Biochemist: The target is small archaeal modifier protein 2 from Methanosarcinaceae, possibly a single domain of it: MSKKVHVRIQAGALCGAMEEISEQTVEIGENLTYENLLDILGINDGTVIVLNEGNAVPLDGIISSDKLTVMRVVSGG

The starting design is an antibody Fv: VH: QVQLVESGGGVVQPGRSLRLSCAASGFTFSDYFMHWVRQAPGKGLEWVAVILKRNGPPYYTDSVKGRFTISRDNSKNTLYLQMNTLRAEDTAVYYCAREKRRQIGNKILVDPVWGKGTTVTVSS VL: DIQMTQSPSSLSASVGDRVTITCRASQSIVNGLNWYQQKPGKAPKLLIYAADKLESGVPSRFSGSGSGTDFTLTISSLQPEDFATYYCQQNLNIPWTFGGGTKVEIK

Predicted structure:
Amino acid sequence: MSKKVHVRIQAGALCGAMEEISEQTVEIGENLTYENLLDILGINDGTVIVLNEGNAVPLDGIISSDKLTVMRVVSGG
Amino acid sequence: QVQLVESGGGVVQPGRSLRLSCAASGFTFSDYFMHWVRQAPGKGLEWVAVILKRNGPPYYTDSVKGRFTISRDNSKNTLYLQMNTLRAEDTAVYYCAREKRRQIGNKILVDPVWGKGTTVTVSS
Amino acid sequence: DIQMTQSPSSLSASVGDRVTITCRASQSIVNGLNWYQQKPGKAPKLLIYAADKLESGVPSRFSGSGSGTDFTLTISSLQPEDFATYYCQQNLNIPWTFGGGTKVEIK
């Protein structure tokens, strides 16, 4: 069974780059982890926090929500 | 040099099985998503399946779900496609392709490399 | 899944003509679009990635443009070796999806 996750990607308050907000819907399979989602998005784990309803999640956890925020927290290249 | 070489194609009767292999060299195989894409004679390209670079679920096109299994062995730098319960509509050239996804800003850069293909013919 | 609608399905043109091929996505794919050339009996060859970036070794007469949902491949001056079928592909999301192809025939 696959489901869709709506992901909002945004700059965090400490990021020095110009803010870019993008939104993406990703089809996911059963037992997809937050780090698997970051791989699909092409995002380096070490540069972001994943938020579920404002709360940071452990990246090796299985995705349990249909809306997430990926917040950039490292000055970007 | 980056190379992807598919093998294991052949002529089989409907209902039989085949296992395709894709041997990879010239890159760090474990860093890549790996795809199978097929092309029926005279037709366009059809995506078949992907396997992620970590322990994640595989994804399949609907027409092969339950019949095909994608897998990889990173120690052998090899991608596989187990094709069970083959049908005439599975007749195609099967290509493997690698994908490395990198986000720069709000854009994703992907520069895939494809193998040369292996032919599967399913006929009575 | 993101549907890719490619047009035209075929065209005939003379050497030296400017050729344009279009691709429309059913939802925004930002710049996640590749263009491939395929000759009979051969694997697809990447021409353009990220909507507008020319792959190494591809002649400069090929160019890509567009963002979001509407994309164009342009061949500025068609050459005899450009007889082929062209495909667009989105790779923003899994699964990959391809346009139906455009067969370019030389008059």

How does it sit?

Structural biologist: Every structure here is a prediction, and each change in binding is computed from the modelled interface rather than measured. Numbering runs sequentially along each chain.

Heavy-chain F33 and L52 rest on a target helix around I40. In heavy-chain CDR-H2, K53 forms a salt bridge with target D39, and R54 with E35, D39 and D45, while P57 and Y59 meet the stretch from I28 to L32. CDR-H3 reaches target I40 to I43 and E20. Light-chain CDR-L3 touches target Q24, T25 and I40.

Biochemist: What happens with heavy-chain Y to H at position 59 and R to S at 101?

Structural biologist: Computed binding goes down sharply, and the candidate has no reliable pose. Y59 lay against target I28 and hydrogen-bonded to the G29 backbone, while R101 gripped I40. Both replacements are shorter, but this pair cannot show which matters.

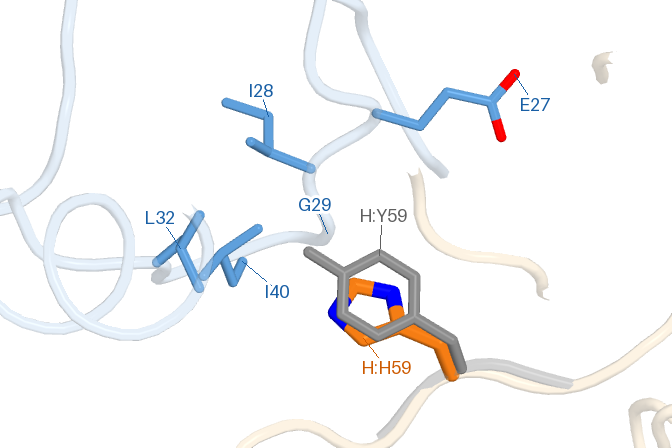
Heavy-chain Y59H laid onto the earlier pose near target I28 and G29, with the old side chain gray, the new one orange and target residues blue. These views use one predicted model apiece and draw its polar contacts as dashes; some don't hold up in repeat predictions, and the text doesn't count them.

Biochemist: And heavy-chain F to L at position 33, with G to Q at 56?

Structural biologist: Computed binding falls steeply, leaving the docking uncertain. F33 covered target D39 and I40, and G56 grazed N36. Leucine may cover too little, or glutamine may strain a turn suited to glycine.

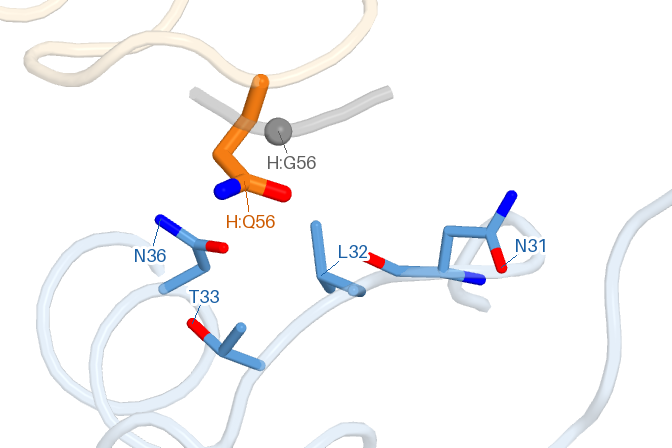
Heavy-chain G56Q beside target N31, L32, T33 and N36.

Biochemist: How about heavy-chain Y to L at position 59 and I to L at 108?

Structural biologist: Computed binding holds level, so the starting design remains the incumbent. L59 only brushes target I28 and G29, losing the hydrogen bond, and position 108 stays loosely near L41. New contacts from heavy-chain N55 to target N36 and from P57 to N31 may compensate. Tyrosine seems dispensable here.

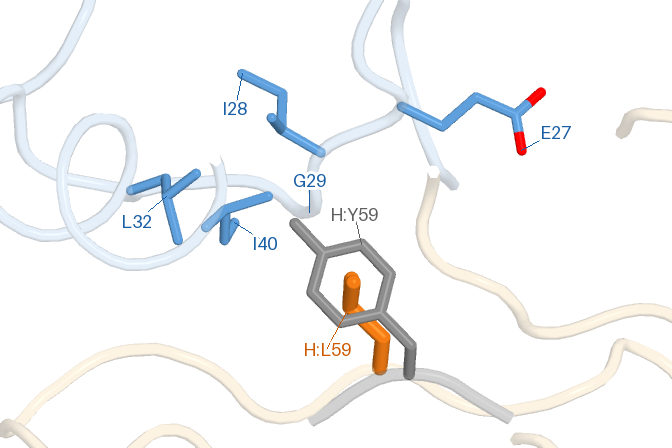
Heavy-chain Y59L near target I28, G29 and L32.

Biochemist: Heavy-chain R to H at position 101, alone?

Structural biologist: That brings a large drop in computed binding and no dependable pose. This CDR-H3 arginine both lay against target I40 and hydrogen-bonded to its backbone. Histidine probably lacks the reach to do both.

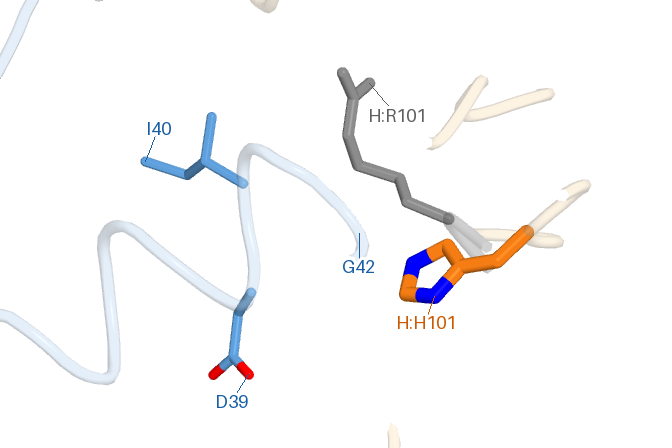
Heavy-chain R101H overlaid on the earlier pose, by target D39, I40 and G42.

Biochemist: What about heavy-chain R to F at position 54, with N to D at 106?

Structural biologist: Computed binding goes down, and the placement becomes unclear. Phenylalanine cannot replace R54's salt bridges to target E35, D39 and D45. N106 hydrogen-bonded to target E20, which could repel an aspartate. Either swap might be responsible.

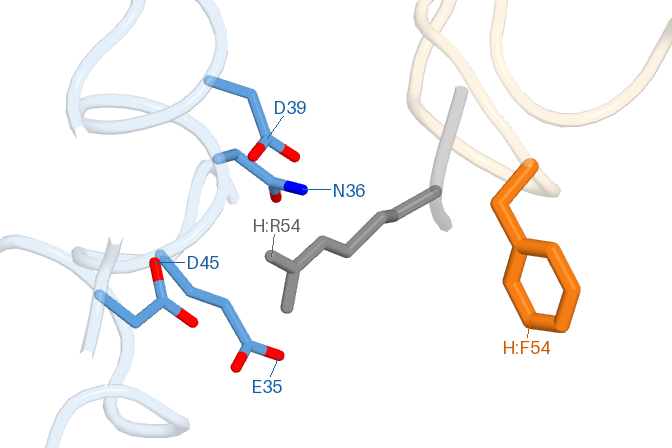
Heavy-chain R54F set on the earlier pose, facing target E35, D39 and D45.

Biochemist: Suppose the swap is heavy-chain P to E at position 57.

Structural biologist: Computed binding goes far down, with no trustworthy arrangement to inspect. The proline sat against target L32. Glutamate plausibly loosens CDR-H2 while bringing negative charge toward an already acidic surface.

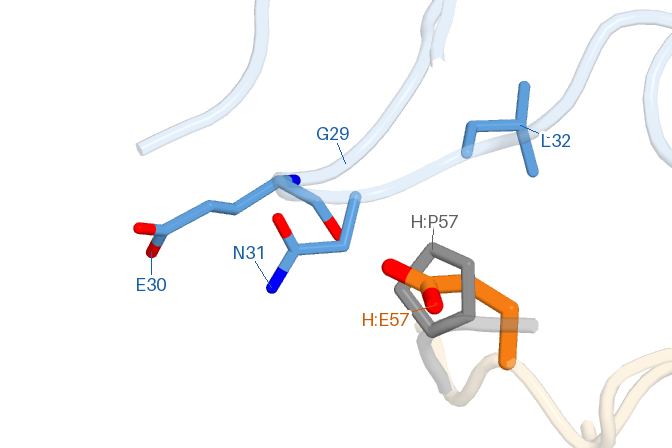
Heavy-chain P57E superposed on the earlier pose, along target G29 to L32.

Biochemist: And heavy-chain R to W at position 101?

Structural biologist: Down goes computed binding, by a wide margin, and the pose is unresolved. Tryptophan offers ample surface for target I40, so bulk alone seems insufficient. Arginine's flexible stem and charged, hydrogen-bonding tip probably suit this spot better than either ring.

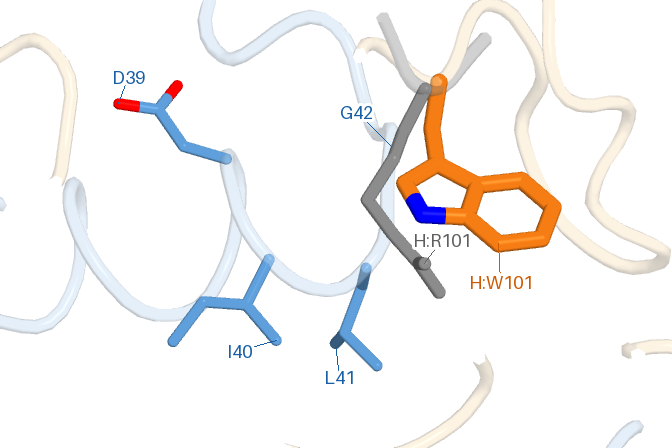
Heavy-chain R101W near target D39, I40, L41 and G42.

Biochemist: What comes of heavy-chain G to N at position 56 and Q to I at 103?

Structural biologist: The candidate loses much of its computed binding and has no settled pose. G56 skimmed target N36, while Q103 paired backbone to backbone with G42 and leaned on I43. Branched isoleucine might disturb that pairing, or asparagine might crowd the CDR-H2 turn.

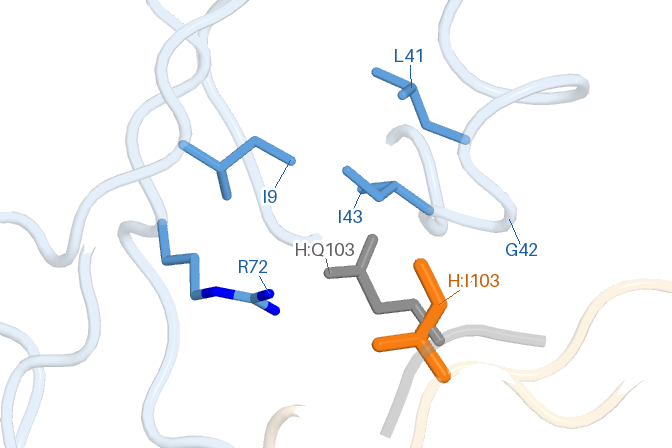
Heavy-chain Q103I placed on the earlier pose, near target I9, G42 and I43.

Biochemist: Heavy-chain F to S at position 33, together with R to K at 54?

Structural biologist: Computed binding goes down heavily, and no convincing complex emerges. Serine gives up the ring over target D39 and I40. Lysine keeps the charge but may not span E35, D39 and D45 as arginine's broad tip does.

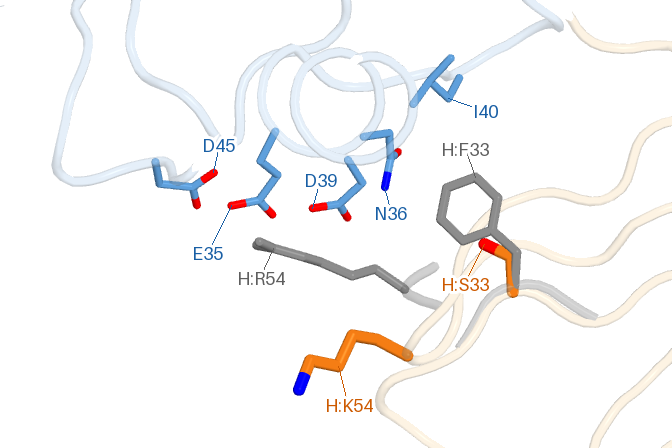
Heavy-chain F33S and R54K laid over the earlier pose, by target E35, D39, I40 and D45.

Biochemist: How do heavy-chain L to I at position 52 and R to Y at 54 fare?

Structural biologist: Computed binding ends up much lower, with the orientation in doubt. L52 fitted against target N36 and I40, where isoleucine branches differently. Tyrosine removes R54's charge from the acidic patch, the likelier cost on chemical grounds, though neither swap is isolated.

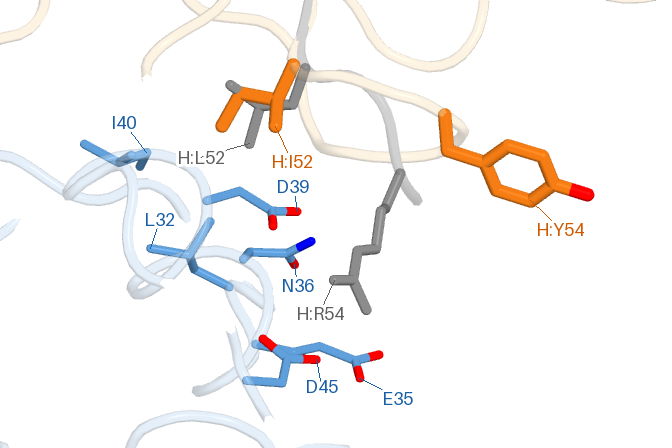
Heavy-chain L52I and R54Y on the earlier pose, near target E35, N36, D39 and I40.

Biochemist: And heavy-chain P to N at position 57?

Structural biologist: There is a steep fall in computed binding, and the pose is unreliable. Asparagine is neutral, so charge cannot explain both results at this position. More likely, proline's rigidity or its nonpolar contact with target L32 matters.

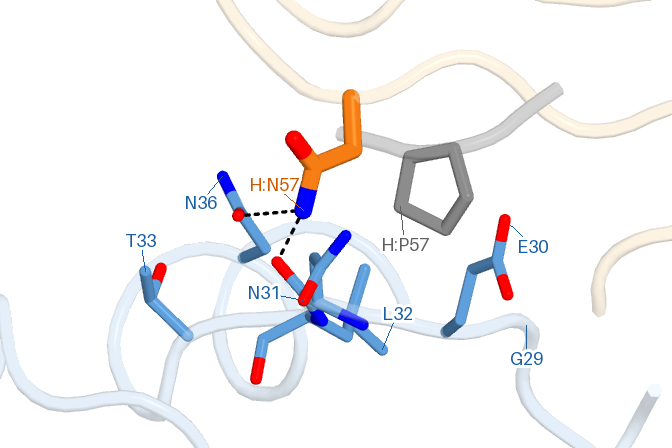
Heavy-chain P57N beside target G29 to T33 and N36.

Biochemist: What does heavy-chain N to R at position 55 do?

Structural biologist: Computed binding is essentially unchanged, and the incumbent stays. Where asparagine grazed target N36, the new residue hydrogen-bonds to it through its backbone, but its charge finds no partner. Heavy-chain P57 gains contact with target N31, while R54 loses its packing against D39 and the light chain loosens at Q24 and T25.

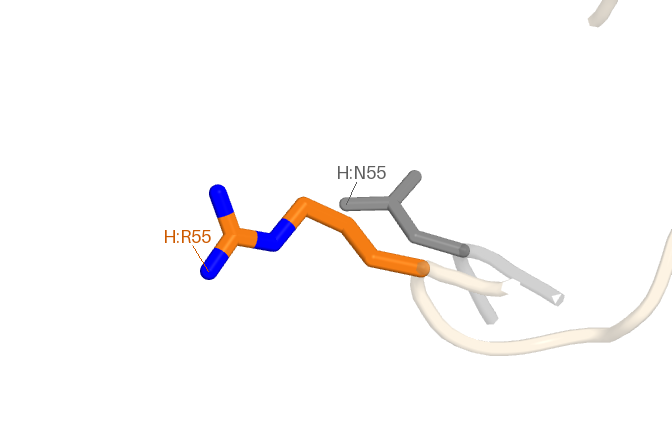
Heavy-chain N55R, with no target residue close enough to draw.

Biochemist: Take light-chain V to I at position 30 and P to F at 95.

Structural biologist: Computed binding goes up, and this becomes the incumbent. In CDR-L3, P95 only skimmed target E27, whereas phenylalanine settles against hydrophobic I28. Position 30 has no lasting contact either way, so F95 is the likelier contributor, though untested alone. Heavy-chain N55 gains a backbone hydrogen bond to target N36, while Y59 leaves I28, N106 stops resting on E20, and light-chain L92 leaves Q24.

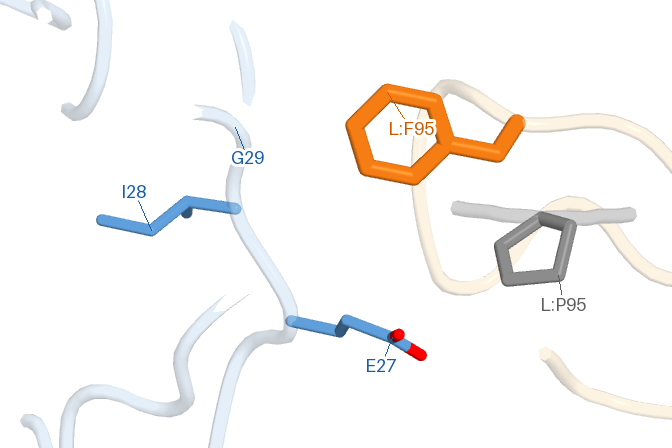
Light-chain P95F next to target E27, I28 and G29.

Biochemist: On that background, heavy-chain L to N at position 52 and R to K at 54?

Structural biologist: Computed binding drops far below the incumbent's, without a credible pose. L52's nonpolar contact with target N36 and R54's salt bridges are both at stake. Lysine again comes with a loss, but again alongside another swap.

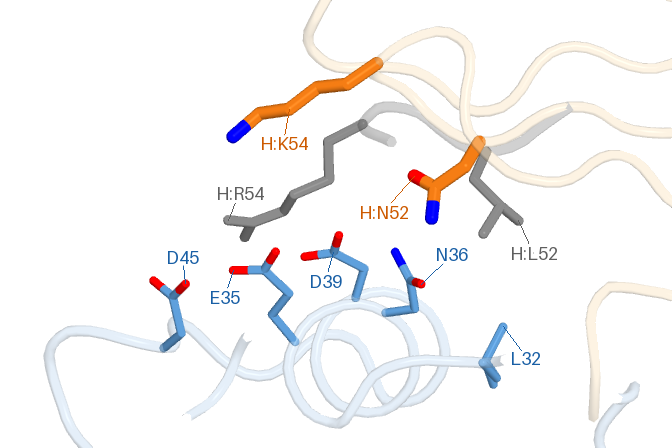
Heavy-chain L52N and R54K mapped onto the earlier pose, near target E35, N36, D39 and D45.

Biochemist: And heavy-chain V to T at position 110?

Structural biologist: Up goes computed binding, and the swap is carried forward. Neither residue steadily touches the target, so the contacts don't explain it. The added hydroxyl might influence how CDR-H3 folds, but that is conjecture.

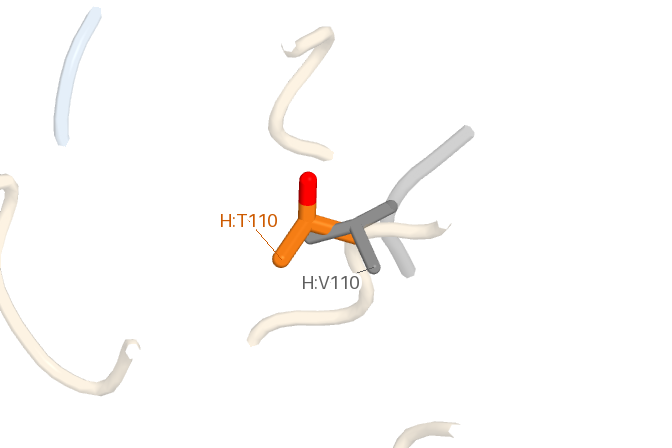
Heavy-chain V110T, with no target residue near enough to show.

Biochemist: What about light-chain N to R at position 93 and F to E at 95?

Structural biologist: Computed binding stays about where it is, so neither is kept. In the incumbent, N93 hydrogen-bonds to target E27, and F95 lies against E27 and I28. R93 makes a salt bridge with E27 but approaches positive target K4, while E95 loses I28 and puts like charge beside E27. Heavy-chain P57 and Y59 also shift their contacts. Gains and costs may cancel.

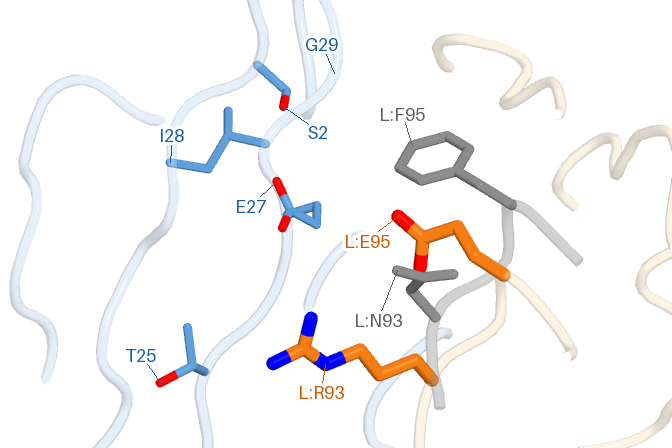
Light-chain N93R and F95E near target T25, E27 and I28.

Biochemist: Heavy-chain R to N at position 54, with light-chain F to Y at 95?

Structural biologist: Computed binding goes down a long way. Heavy-chain N54 hydrogen-bonds to target D39, but the salt bridges to E35, D39 and D45 vanish. Light-chain Y95 hydrogen-bonds to target E27 and leaves I28, while N93 loses its own bond to E27. The missing charge seems the likelier cause, though the tyrosine may contribute.

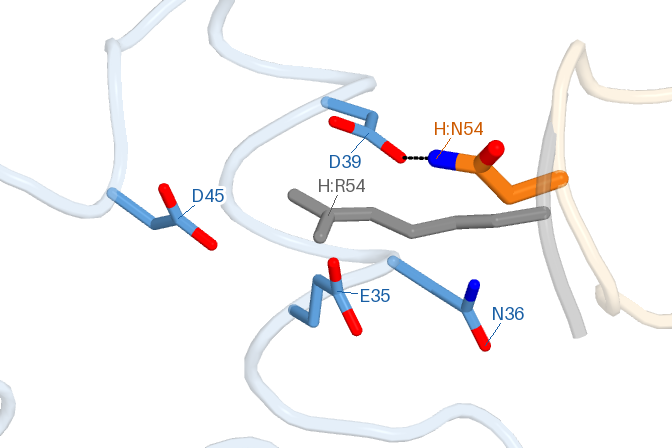
Heavy-chain R54N facing target E35, N36, D39 and D45.

Biochemist: And heavy-chain Q to R at position 103, with light-chain I to V at 29?

Structural biologist: Computed binding goes up, giving a new incumbent. R103 keeps glutamine's hydrogen bonds to target Q24 and G42 and its contact with I43. It also lies along I9, L41 and G42 and hydrogen-bonds to the L41 backbone. Light-chain position 29 stays off the target, so the longer arginine probably drives the gain. Heavy-chain Y59 moves its hydrogen bond from target E30 to G29, and light-chain N93 loses its bond to E27.

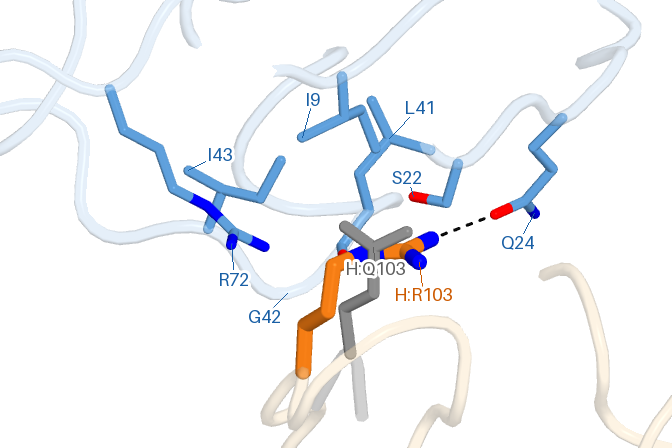
Heavy-chain Q103R among target I9, Q24, L41, G42 and I43.

Biochemist: Which design comes out best overall?

Structural biologist: That one, carrying heavy-chain Q103R and V110T and light-chain I29V, V30I and P95F: VH: QVQLVESGGGVVQPGRSLRLSCAASGFTFSDYFMHWVRQAPGKGLEWVAVILKRNGPPYYTDSVKGRFTISRDNSKNTLYLQMNTLRAEDTAVYYCAREKRRRIGNKILTDPVWGKGTTVTVSS VL: DIQMTQSPSSLSASVGDRVTITCRASQSVINGLNWYQQKPGKAPKLLIYAADKLESGVPSRFSGSGSGTDFTLTISSLQPEDFATYYCQQNLNIFWTFGGGTKVEIK

Its computed binding is far above the starting design's, although the predicted interface is only moderately certain.

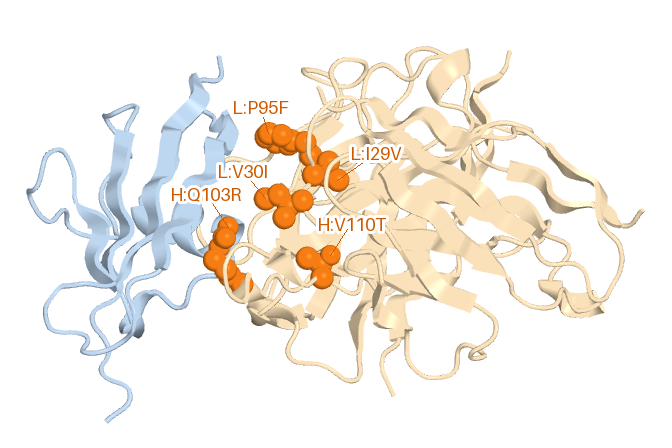
The final complex, with the target pale blue, the binder pale orange and side chains that differ from the start as orange spheres.

Biochemist: So what does this target want from a binder?

Structural biologist: The predictions favor positive charge facing target E35, D39 and D45, supplied by heavy-chain K53 and R54. They favor nonpolar cover on the helix around N36 and I40, from heavy-chain F33 and L52 and light-chain I94. At the helix's end, long arginines at heavy-chain 101 and 103 combine packing with hydrogen bonds to the target backbone. Proline suits heavy-chain 57 against target L32, and phenylalanine appears to suit light-chain 95 beside E27. Threonine is favored at heavy-chain 110 for reasons unknown, while heavy-chain 55 and 59 allow some variation.

The clearest things to avoid are rings at heavy-chain 101 and polar replacements for P57. Every candidate that changes heavy-chain F33, L52, R54 or G56 also loses computed binding, though always with a second swap present. Extra charge is no sure gain, and appears most useful where the side chain reaches a partner.